# An antibody Fv against a winged helix-turn-helix domain

The target, a winged helix-turn-helix domain-containing protein from Pseudoalteromonas sp.: MMINQRQRILAFLETAPSGLTSHEAEKKLACARLAARVSELRGLGHPIQDKWIYMRNRYGQKVKIKRYFINKADLT

The starting antibody: VH: QVQLKESGPGLVQPSQTLSLTCTVSGFSLYYPYDNWVRQATGRGLEWMGGVFYSGLTIYNSALKSRLTITRDTSKSQVFLKMHSLQSEDTATYYCARARRNDDSGGLYIDAWGQGTTVTVSS VL: DIQMTQSPASLSASLGETVTIECRASEDIDDDLAWYQQKPGKSPQLLIYNADNLDTGVPSRFSGSGSGTQYSLKINSLQSEDVASYFCQHFYDFIATFGGGTKLELK

This is the structural model for those sequences.
Amino acid sequence: MMINQRQRILAFLETAPSGLTSHEAEKKLACARLAARVSELRGLGHPIQDKWIYMRNRYGQKVKIKRYFINKADLT
Amino acid sequence: QVQLKESGPGLVQPSQTLSLTCTVSGFSLYYPYDNWVRQATGRGLEWMGGVFYSGLTIYNSALKSRLTITRDTSKSQVFLKMHSLQSEDTATYYCARARRNDDSGGLYIDAWGQGTTVTVSS
Amino acid sequence: DIQMTQSPASLSASLGETVTIECRASEDIDDDLAWYQQKPGKSPQLLIYNADNLDTGVPSRFSGSGSGTQYSLKINSLQSEDVASYFCQHFYDFIATFGGGTKLELK
Repeated sequence: MMINQRQRILAFLETAPSGLTSHEAEKKLACARLAARVSELRGLGHPIQDKWIYMRNRYGQKVKIKRYFINKADLT
Repeated sequence: QVQLKESGPGLVQPSQTLSLTCTVSGFSLYYPYDNWVRQATGRGLEWMGGVFYSGLTIYNSALKSRLTITRDTSKSQVFLKMHSLQSEDTATYYCARARRNDDSGGLYIDAWGQGTTVTVSS
Repeated sequence: DIQMTQSPASLSASLGETVTIECRASEDIDDDLAWYQQKPGKSPQLLIYNADNLDTGVPSRFSGSGSGTQYSLKINSLQSEDVASYFCQHFYDFIATFGGGTKLELK
């Protein structure tokens, strides 16, 4: 019962409406290079969007993190 | 809330192909991950496989060789086709919709169909 | 693949008693555990998600606890409508695995 990393990312994006960051992809999906996998999925026609969000790291510093997501309307 | 209803034949012959339909009604704010789960009389629940909104499918490895799950999003339907039925396939078959509560949580099934009983005769 | 081991397989208890059902995962599942109730002749229904969150409408006498590999479902002040089979369940890599179930009966 194996799915590849691209399928795993696509399945997560379809079930997590707030989307996925690189940190979450590494922690939850064992994906070290989310941006590369998203590029591949976009090349296959999947309507993956992105936006920048701001978060605080463990030192309290504000950092800019890219979040990838699929809008429900784009899945229809 | 989302409601699911399974339909299909009640009695099938060995070696035949089972075809089941799950019809989904109601409104959901979340992307569907729809699953088939079966239960033999007096036994536990066995996950058979699931299908995402995109049509990507994942199967129980023990059933994969004879199982196909598909969806028709325009009709809000999910399908199960299973070949080469045998007596051990006699069970109640459920469709079940999974979701996450938020992005930090895992998946869980928040809606189950009523079930449809399939008996494989000799 | 993750295995879910549920105990006991069956349980008899009297009205008003407190009962506990255990579920053990073969690996740390990070609280990603659900509990379902299946009343006789009915389909399963969600009780608890994410280990300790009651689904809407579930009586407060039900509670979930645990972490890591060990989880529990507790029913305080058992009622007659609680006669059911109970299943724990975890999704690993989008694959659902259920515990073997616990059949709860009244004495």

Numbering runs sequentially along each chain rather than following an antibody scheme, and residues without a heavy-chain or light-chain label are the target's. Nothing was measured: every structure and outcome here is a computed prediction.

The site centered on the helix running through Q7, R8, A11, F12, E14 and T15, flanked by I3 and the C-terminal stretch around K72 and L75. CDR-H2, CDR-H3 and CDR-L3 met the helix, while CDR-H1 reached toward the C-terminus. Each mutant was compared with its parent, the best design so far.

## CDR-H3 and the edges of the site

The first mutant combined heavy-chain A98V and G105F, where neither original residue touched the target steadily. Predicted affinity was higher, and this became the parent. The valine made no steady contact, but the phenylalanine packed against F12, E24 and K28. Burying a ring where glycine offered no side chain probably helped, although the pose also shifted, adding contacts with L75 and T76.

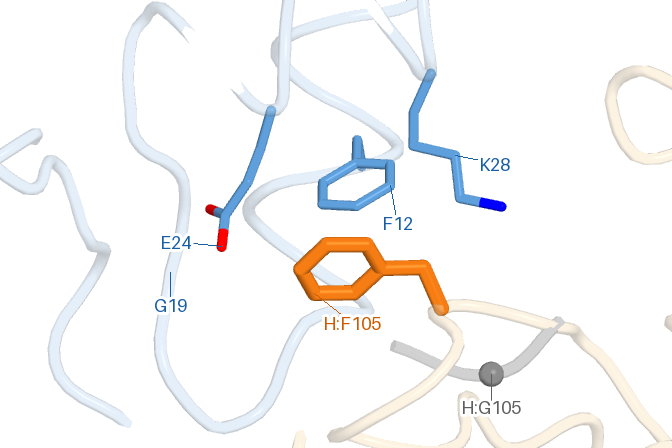
Heavy-chain G105F near F12, E24 and K28, with the old side chain gray, the new one orange and target residues blue. These views use one predicted model apiece and draw its polar contacts as dashes; a bond that most other predictions lack is treated as absent in the text.

Heavy-chain G26S changed a glycine that grazed T76, and light-chain I95E an isoleucine with no steady contact. Predicted affinity hardly moved, so the parent stayed. Neither new residue engaged the target, and several contacts with L75 and T76 disappeared, suggesting that those mattered little.

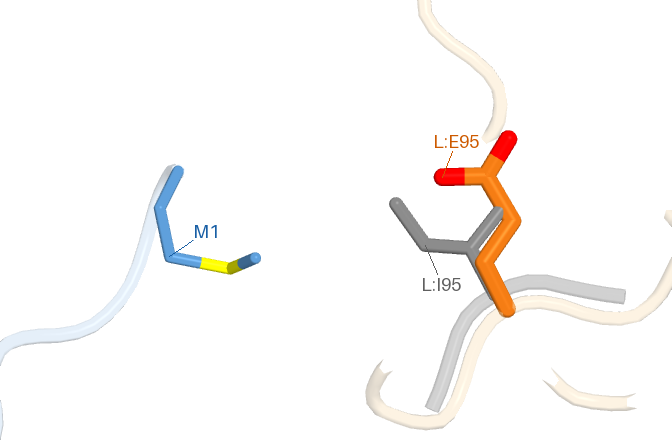
Light-chain I95E near M1.

## CDR-H2 and the light-chain loops

Heavy-chain L56Q and I58W replaced two residues that packed on I3, the leucine also touching Q7. This mutant was expected to be a much weaker binder. The glutamine hydrogen-bonded to the Q7 backbone and the tryptophan lay against R8, but both lost I3, as did light-chain F94. A polar contact apparently could not replace that hydrophobic cluster.

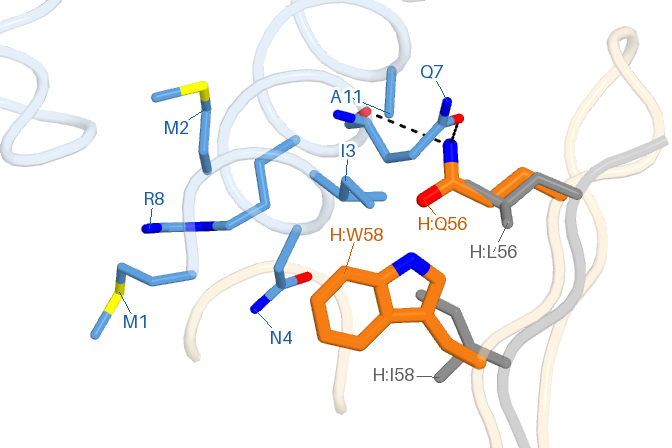
Heavy-chain L56Q and I58W near I3, Q7 and R8.

Light-chain D30S replaced an aspartate salt-bridged to K28, while light-chain I95Y enlarged the noncontacting isoleucine. The pair was predicted to be harmless but no improvement. The salt bridge went and the tyrosine packed on M2, so either both contacts were minor or they offset each other.

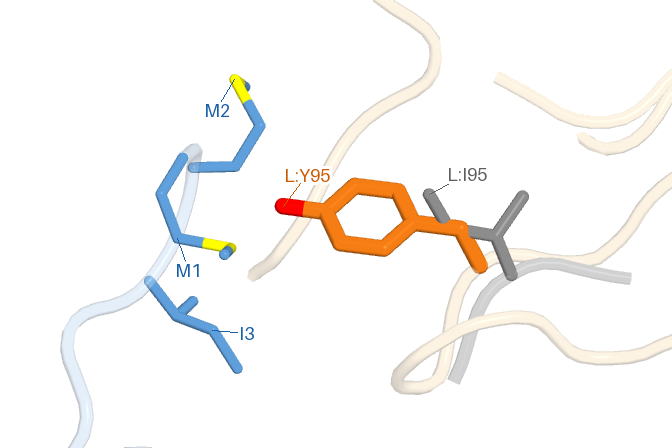
Light-chain I95Y beside M1, M2 and I3.

Next came heavy-chain S104N, at a serine brushing K28, with light-chain F94L, at a ring packed on I3 and A11. The mutant came out far behind in the prediction. The asparagine still only brushed K28, while the leucine met R8 and L29 in a shifted pose. The ring may have been holding the antibody in register.

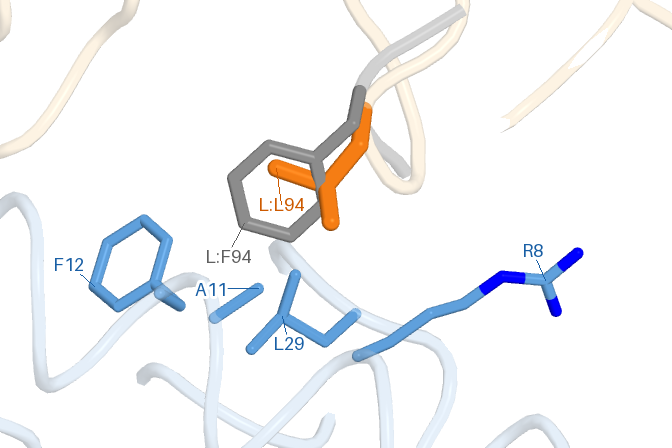
Light-chain F94L near R8, A11, F12 and L29, with the old binder laid onto the new pose.

## CDR-H1 and CDR-H3

Heavy-chain Y31E changed a tyrosine packed on E14, I70, K72 and L75. Alongside it, heavy-chain R100K changed an arginine that lay on F12, T15 and A16 and hydrogen-bonded to T15. Predicted affinity was far lower, and no reliable pose emerged. Glutamate could be repelled by E14, and lysine lacks arginine's flat, hydrogen-bonding head, so either edit might have been responsible.

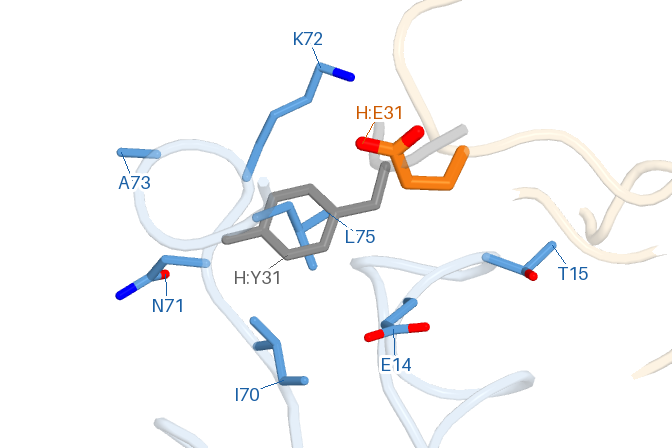
Heavy-chain Y31E near E14, I70, K72 and L75.

Heavy-chain S28D and R97Y altered residues hydrogen-bonded to the backbones of L75 and T76, respectively. The prediction was essentially unchanged. The aspartate merely grazed K72 and the tyrosine made no steady contact, again suggesting that bonds to the target's tip were dispensable.

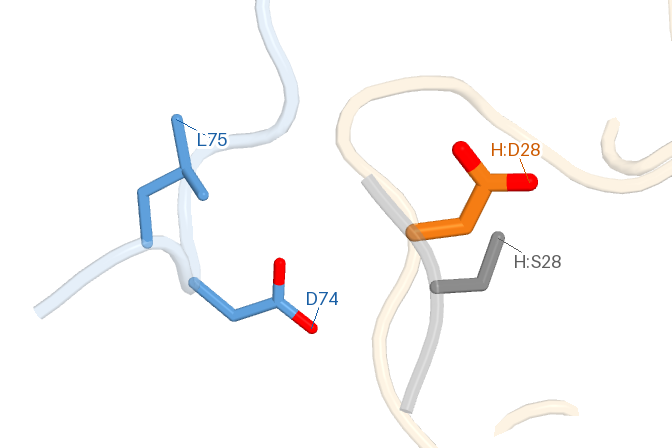
Heavy-chain S28D beside D74 and L75.

## CDR-H2 and CDR-L3 along the helix

Heavy-chain S54E lengthened a serine that just reached E14, and light-chain D93L replaced the salt-bridge partner of R8. This mutant was predicted to bind far more weakly and had no dependable pose. Placing an acid near E14 and removing one from R8 were both plausible causes.

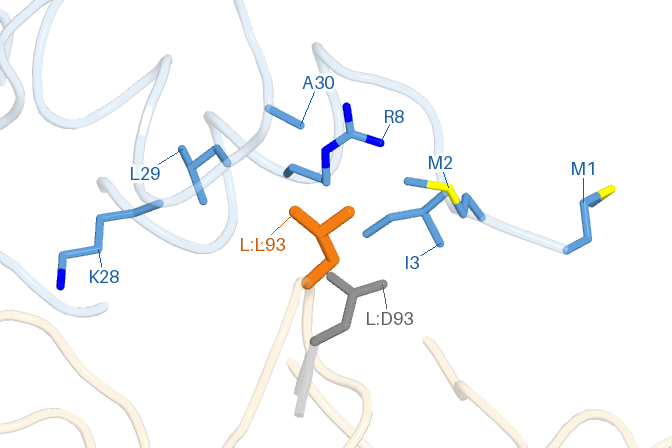
Light-chain D93L near I3, R8 and K28.

Heavy-chain L56M and light-chain F94Q revisited the leucine on I3 and Q7 and the ring on I3 and A11. Together they were predicted to be harmful. The methionine packed on Q7 and A11, and the glutamine on A11 alone. Neither retained I3, which likely explained the decline.

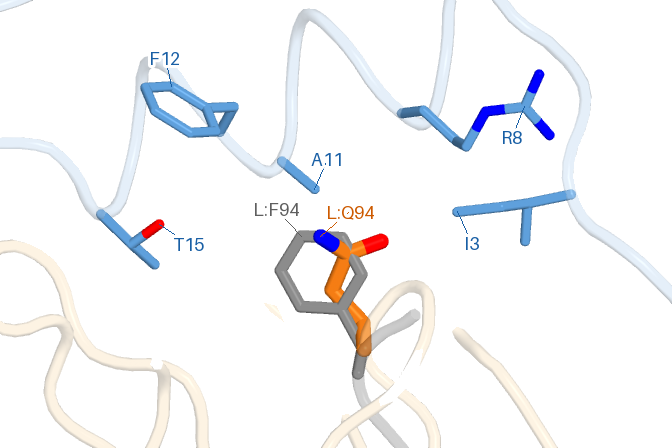
Light-chain F94Q near I3, R8 and A11.

Heavy-chain I58F and S104K changed the isoleucine on I3 and the serine at the edge of K28. The result was expected to be a weaker binder. The phenylalanine kept I3 and the lysine's backbone hydrogen-bonded to K28, but light-chain F94 lost I3. The larger ring may have crowded its neighbor, or the added positive charge may have been unwelcome near K28.

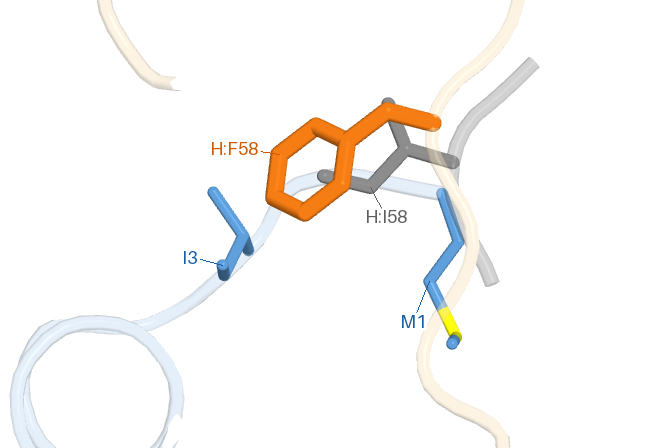
Heavy-chain I58F beside M1 and I3.

Heavy-chain Y30M, at a tyrosine skimming K72 and L75, was paired with light-chain F94W, at the ring on I3 and A11. Predicted affinity fell. The methionine found T15 and P17, while the tryptophan covered A11, F12 and T15. Like leucine and glutamine before it, tryptophan missed I3, suggesting that shape mattered more than size here.

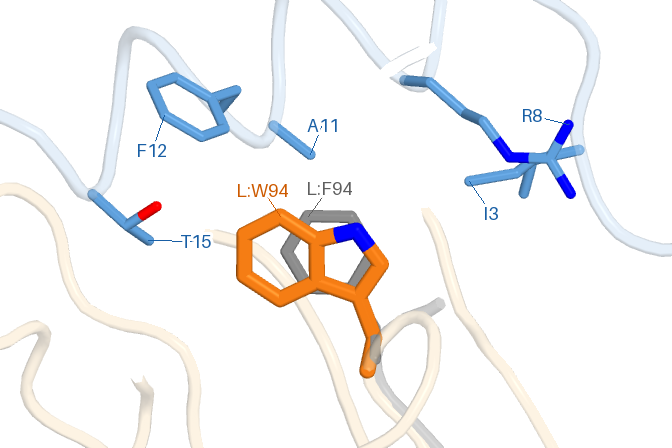
Light-chain F94W near I3, A11, F12 and T15.

## The heavy-chain loops

Heavy-chain L29M changed a leucine in slight contact with K72 and A73, and heavy-chain Y31R replaced the tyrosine spanning E14, I70, K72 and L75. The mutant came out level in the prediction and was not kept. The methionine stayed marginal, while the arginine packed on E14 and L75, salt-bridged E14 and bonded to the D74 backbone. Charge pairing probably made up for the lost ring, which would fit an acid being unsuitable here.

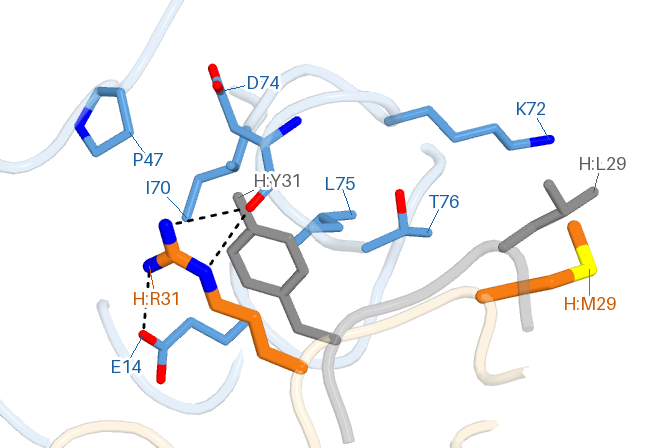
Heavy-chain Y31R and L29M near E14, K72, D74 and L75.

Heavy-chain I58H and R97H put histidines in place of the isoleucine on I3 and the arginine bonded to T76. Predicted binding was much weaker, with no trustworthy pose. Since that arginine had been replaced before without overall cost, a polar ring against I3 was the likelier culprit.

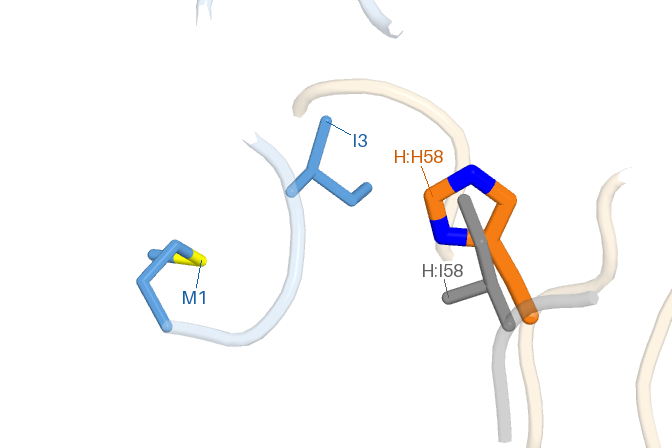
Heavy-chain I58H near M1 and I3.

Heavy-chain S28N changed the serine on L75, and heavy-chain F105V shrank the ring on F12, E24 and K28. This mutant was predicted to bind more weakly. Neither replacement held a steady contact. An earlier edit to the serine had been tolerated, so the loss probably reflected valine's short reach.

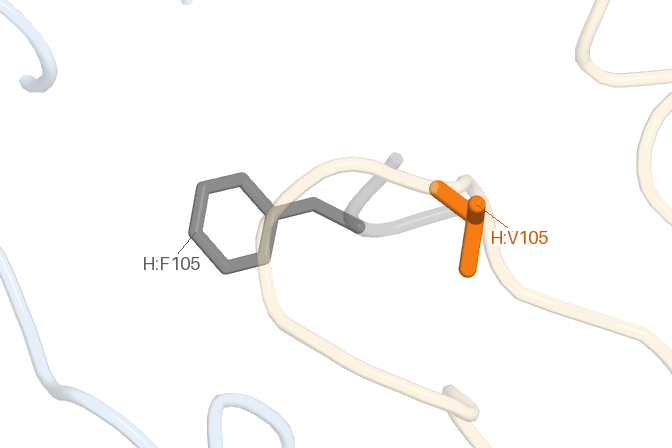
Heavy-chain F105V, with the old binder laid onto the new pose and no target residue close enough to draw.

Heavy-chain Y30K and R100V replaced the tyrosine skimming K72 and L75 and the arginine across F12, T15 and A16. They were predicted to be very harmful. In a shifted pose, the lysine only grazed L75 and the valine kept just A16. Losing the arginine's packing and its hydrogen bond to T15 may have unseated the antibody.

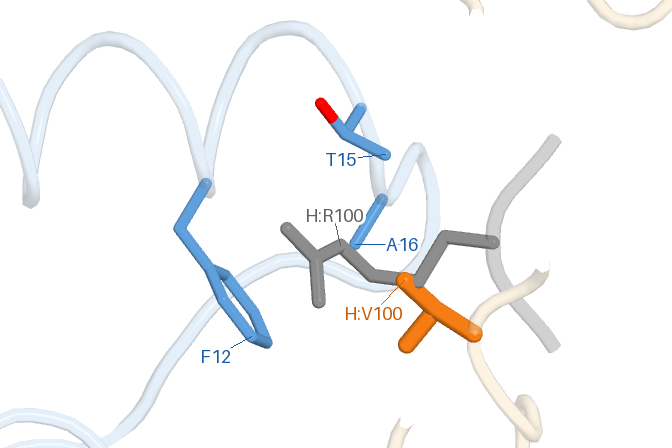
Heavy-chain R100V near F12, T15 and A16.

Heavy-chain Y30K then appeared with heavy-chain P32Y, both at residues lightly touching the C-terminal stretch. This mutant was predicted to bind more tightly and became the parent. The lysine packed on K72 and L75 and bonded to the K72 backbone, while the new tyrosine only brushed E14 and T15. Neighboring heavy-chain Y31 left E14, gaining P17 and hydrogen bonds to the I70 and K72 backbones. Removing proline may have let the loop resettle, though neither edit was tested alone. The result also pointed to heavy-chain R100V as the previous mutant's problem.

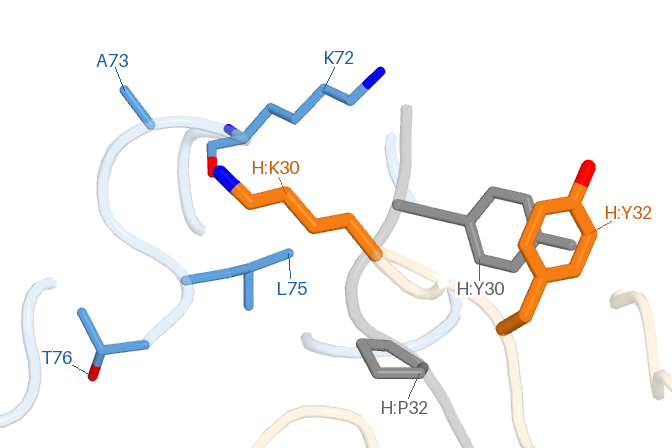
Heavy-chain Y30K and P32Y near K72, L75 and T76.

## Around E14, R8 and K28

Heavy-chain Y32R changed the tyrosine brushing E14 and T15, and light-chain D93R reversed the charge paired with R8. Predicted affinity dropped sharply. The heavy-chain arginine remained peripheral, but the light-chain arginine sat close to R8, probably turning attraction into repulsion.

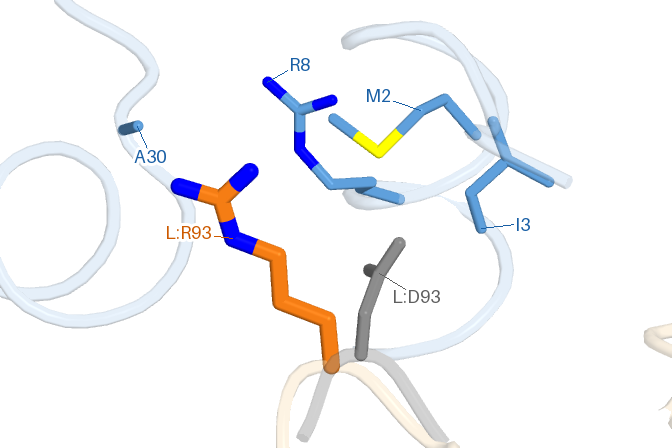
Light-chain D93R near I3 and R8.

Heavy-chain S54R replaced a serine now hydrogen-bonded to E14, and light-chain D30Y the aspartate paired with K28. The mutant fell far behind in the prediction, without a credible pose. That salt bridge had seemed expendable earlier, and both mutants with a long side chain replacing this serine had lost their pose. Limited room beside E14 was therefore a plausible cause, although the tyrosine's bulk could also have contributed.

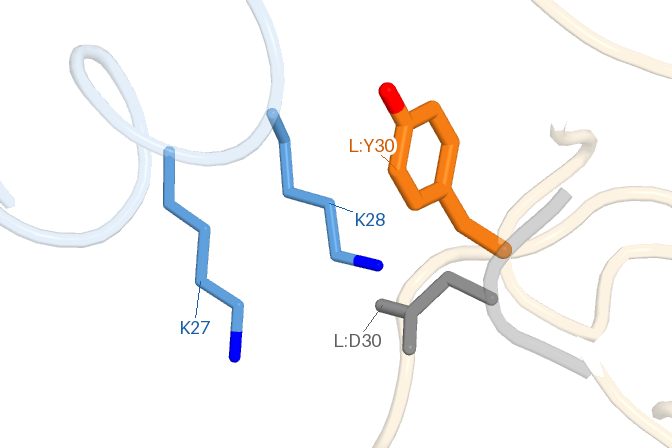
Light-chain D30Y near K27 and K28, with the mutant laid onto the parent's pose.

## The whole interface

The best design carried heavy-chain Y30K, P32Y, A98V and G105F: VH: QVQLKESGPGLVQPSQTLSLTCTVSGFSLKYYYDNWVRQATGRGLEWMGGVFYSGLTIYNSALKSRLTITRDTSKSQVFLKMHSLQSEDTATYYCARVRRNDDSFGLYIDAWGQGTTVTVSS VL: DIQMTQSPASLSASLGETVTIECRASEDIDDDLAWYQQKPGKSPQLLIYNADNLDTGVPSRFSGSGSGTQYSLKINSLQSEDVASYFCQHFYDFIATFGGGTKLELK

It was expected to be a much stronger binder than the starting antibody, with moderate confidence in the modelled interface.

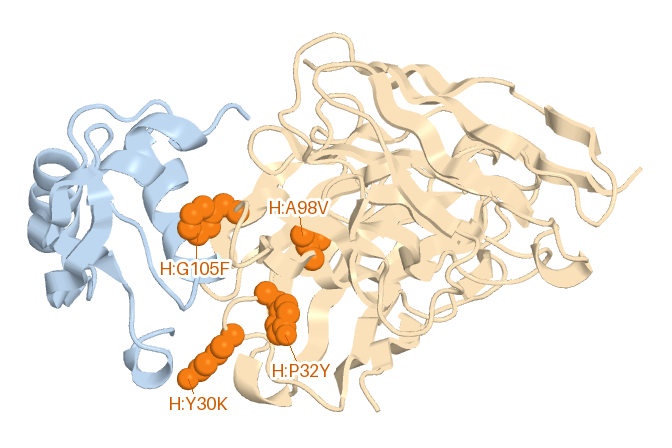
The final complex, with the target pale blue, the antibody pale orange and the changed side chains as orange spheres.

Because edits came in pairs, the preferences of single positions remain inferences. The predictions favor hydrophobic packing around I3, from isoleucine at heavy-chain 58 and phenylalanine at light-chain 94, and a large ring at heavy-chain 105 against F12, E24 and K28. They also favor arginine at heavy-chain 100 over T15, aspartate at light-chain 93 opposite R8, and a small serine at heavy-chain 54 beside E14. In CDR-H1, they favor lysine at heavy-chain 30 together with tyrosines at 31 and 32, the first two gripping the region around K72 and L75.

They disfavor polar or oversized side chains around I3, acids near E14, positive charge facing R8, and shorter residues at heavy-chain 100 or 105. Contacts with T76 and the salt bridge to K28 appeared to add little.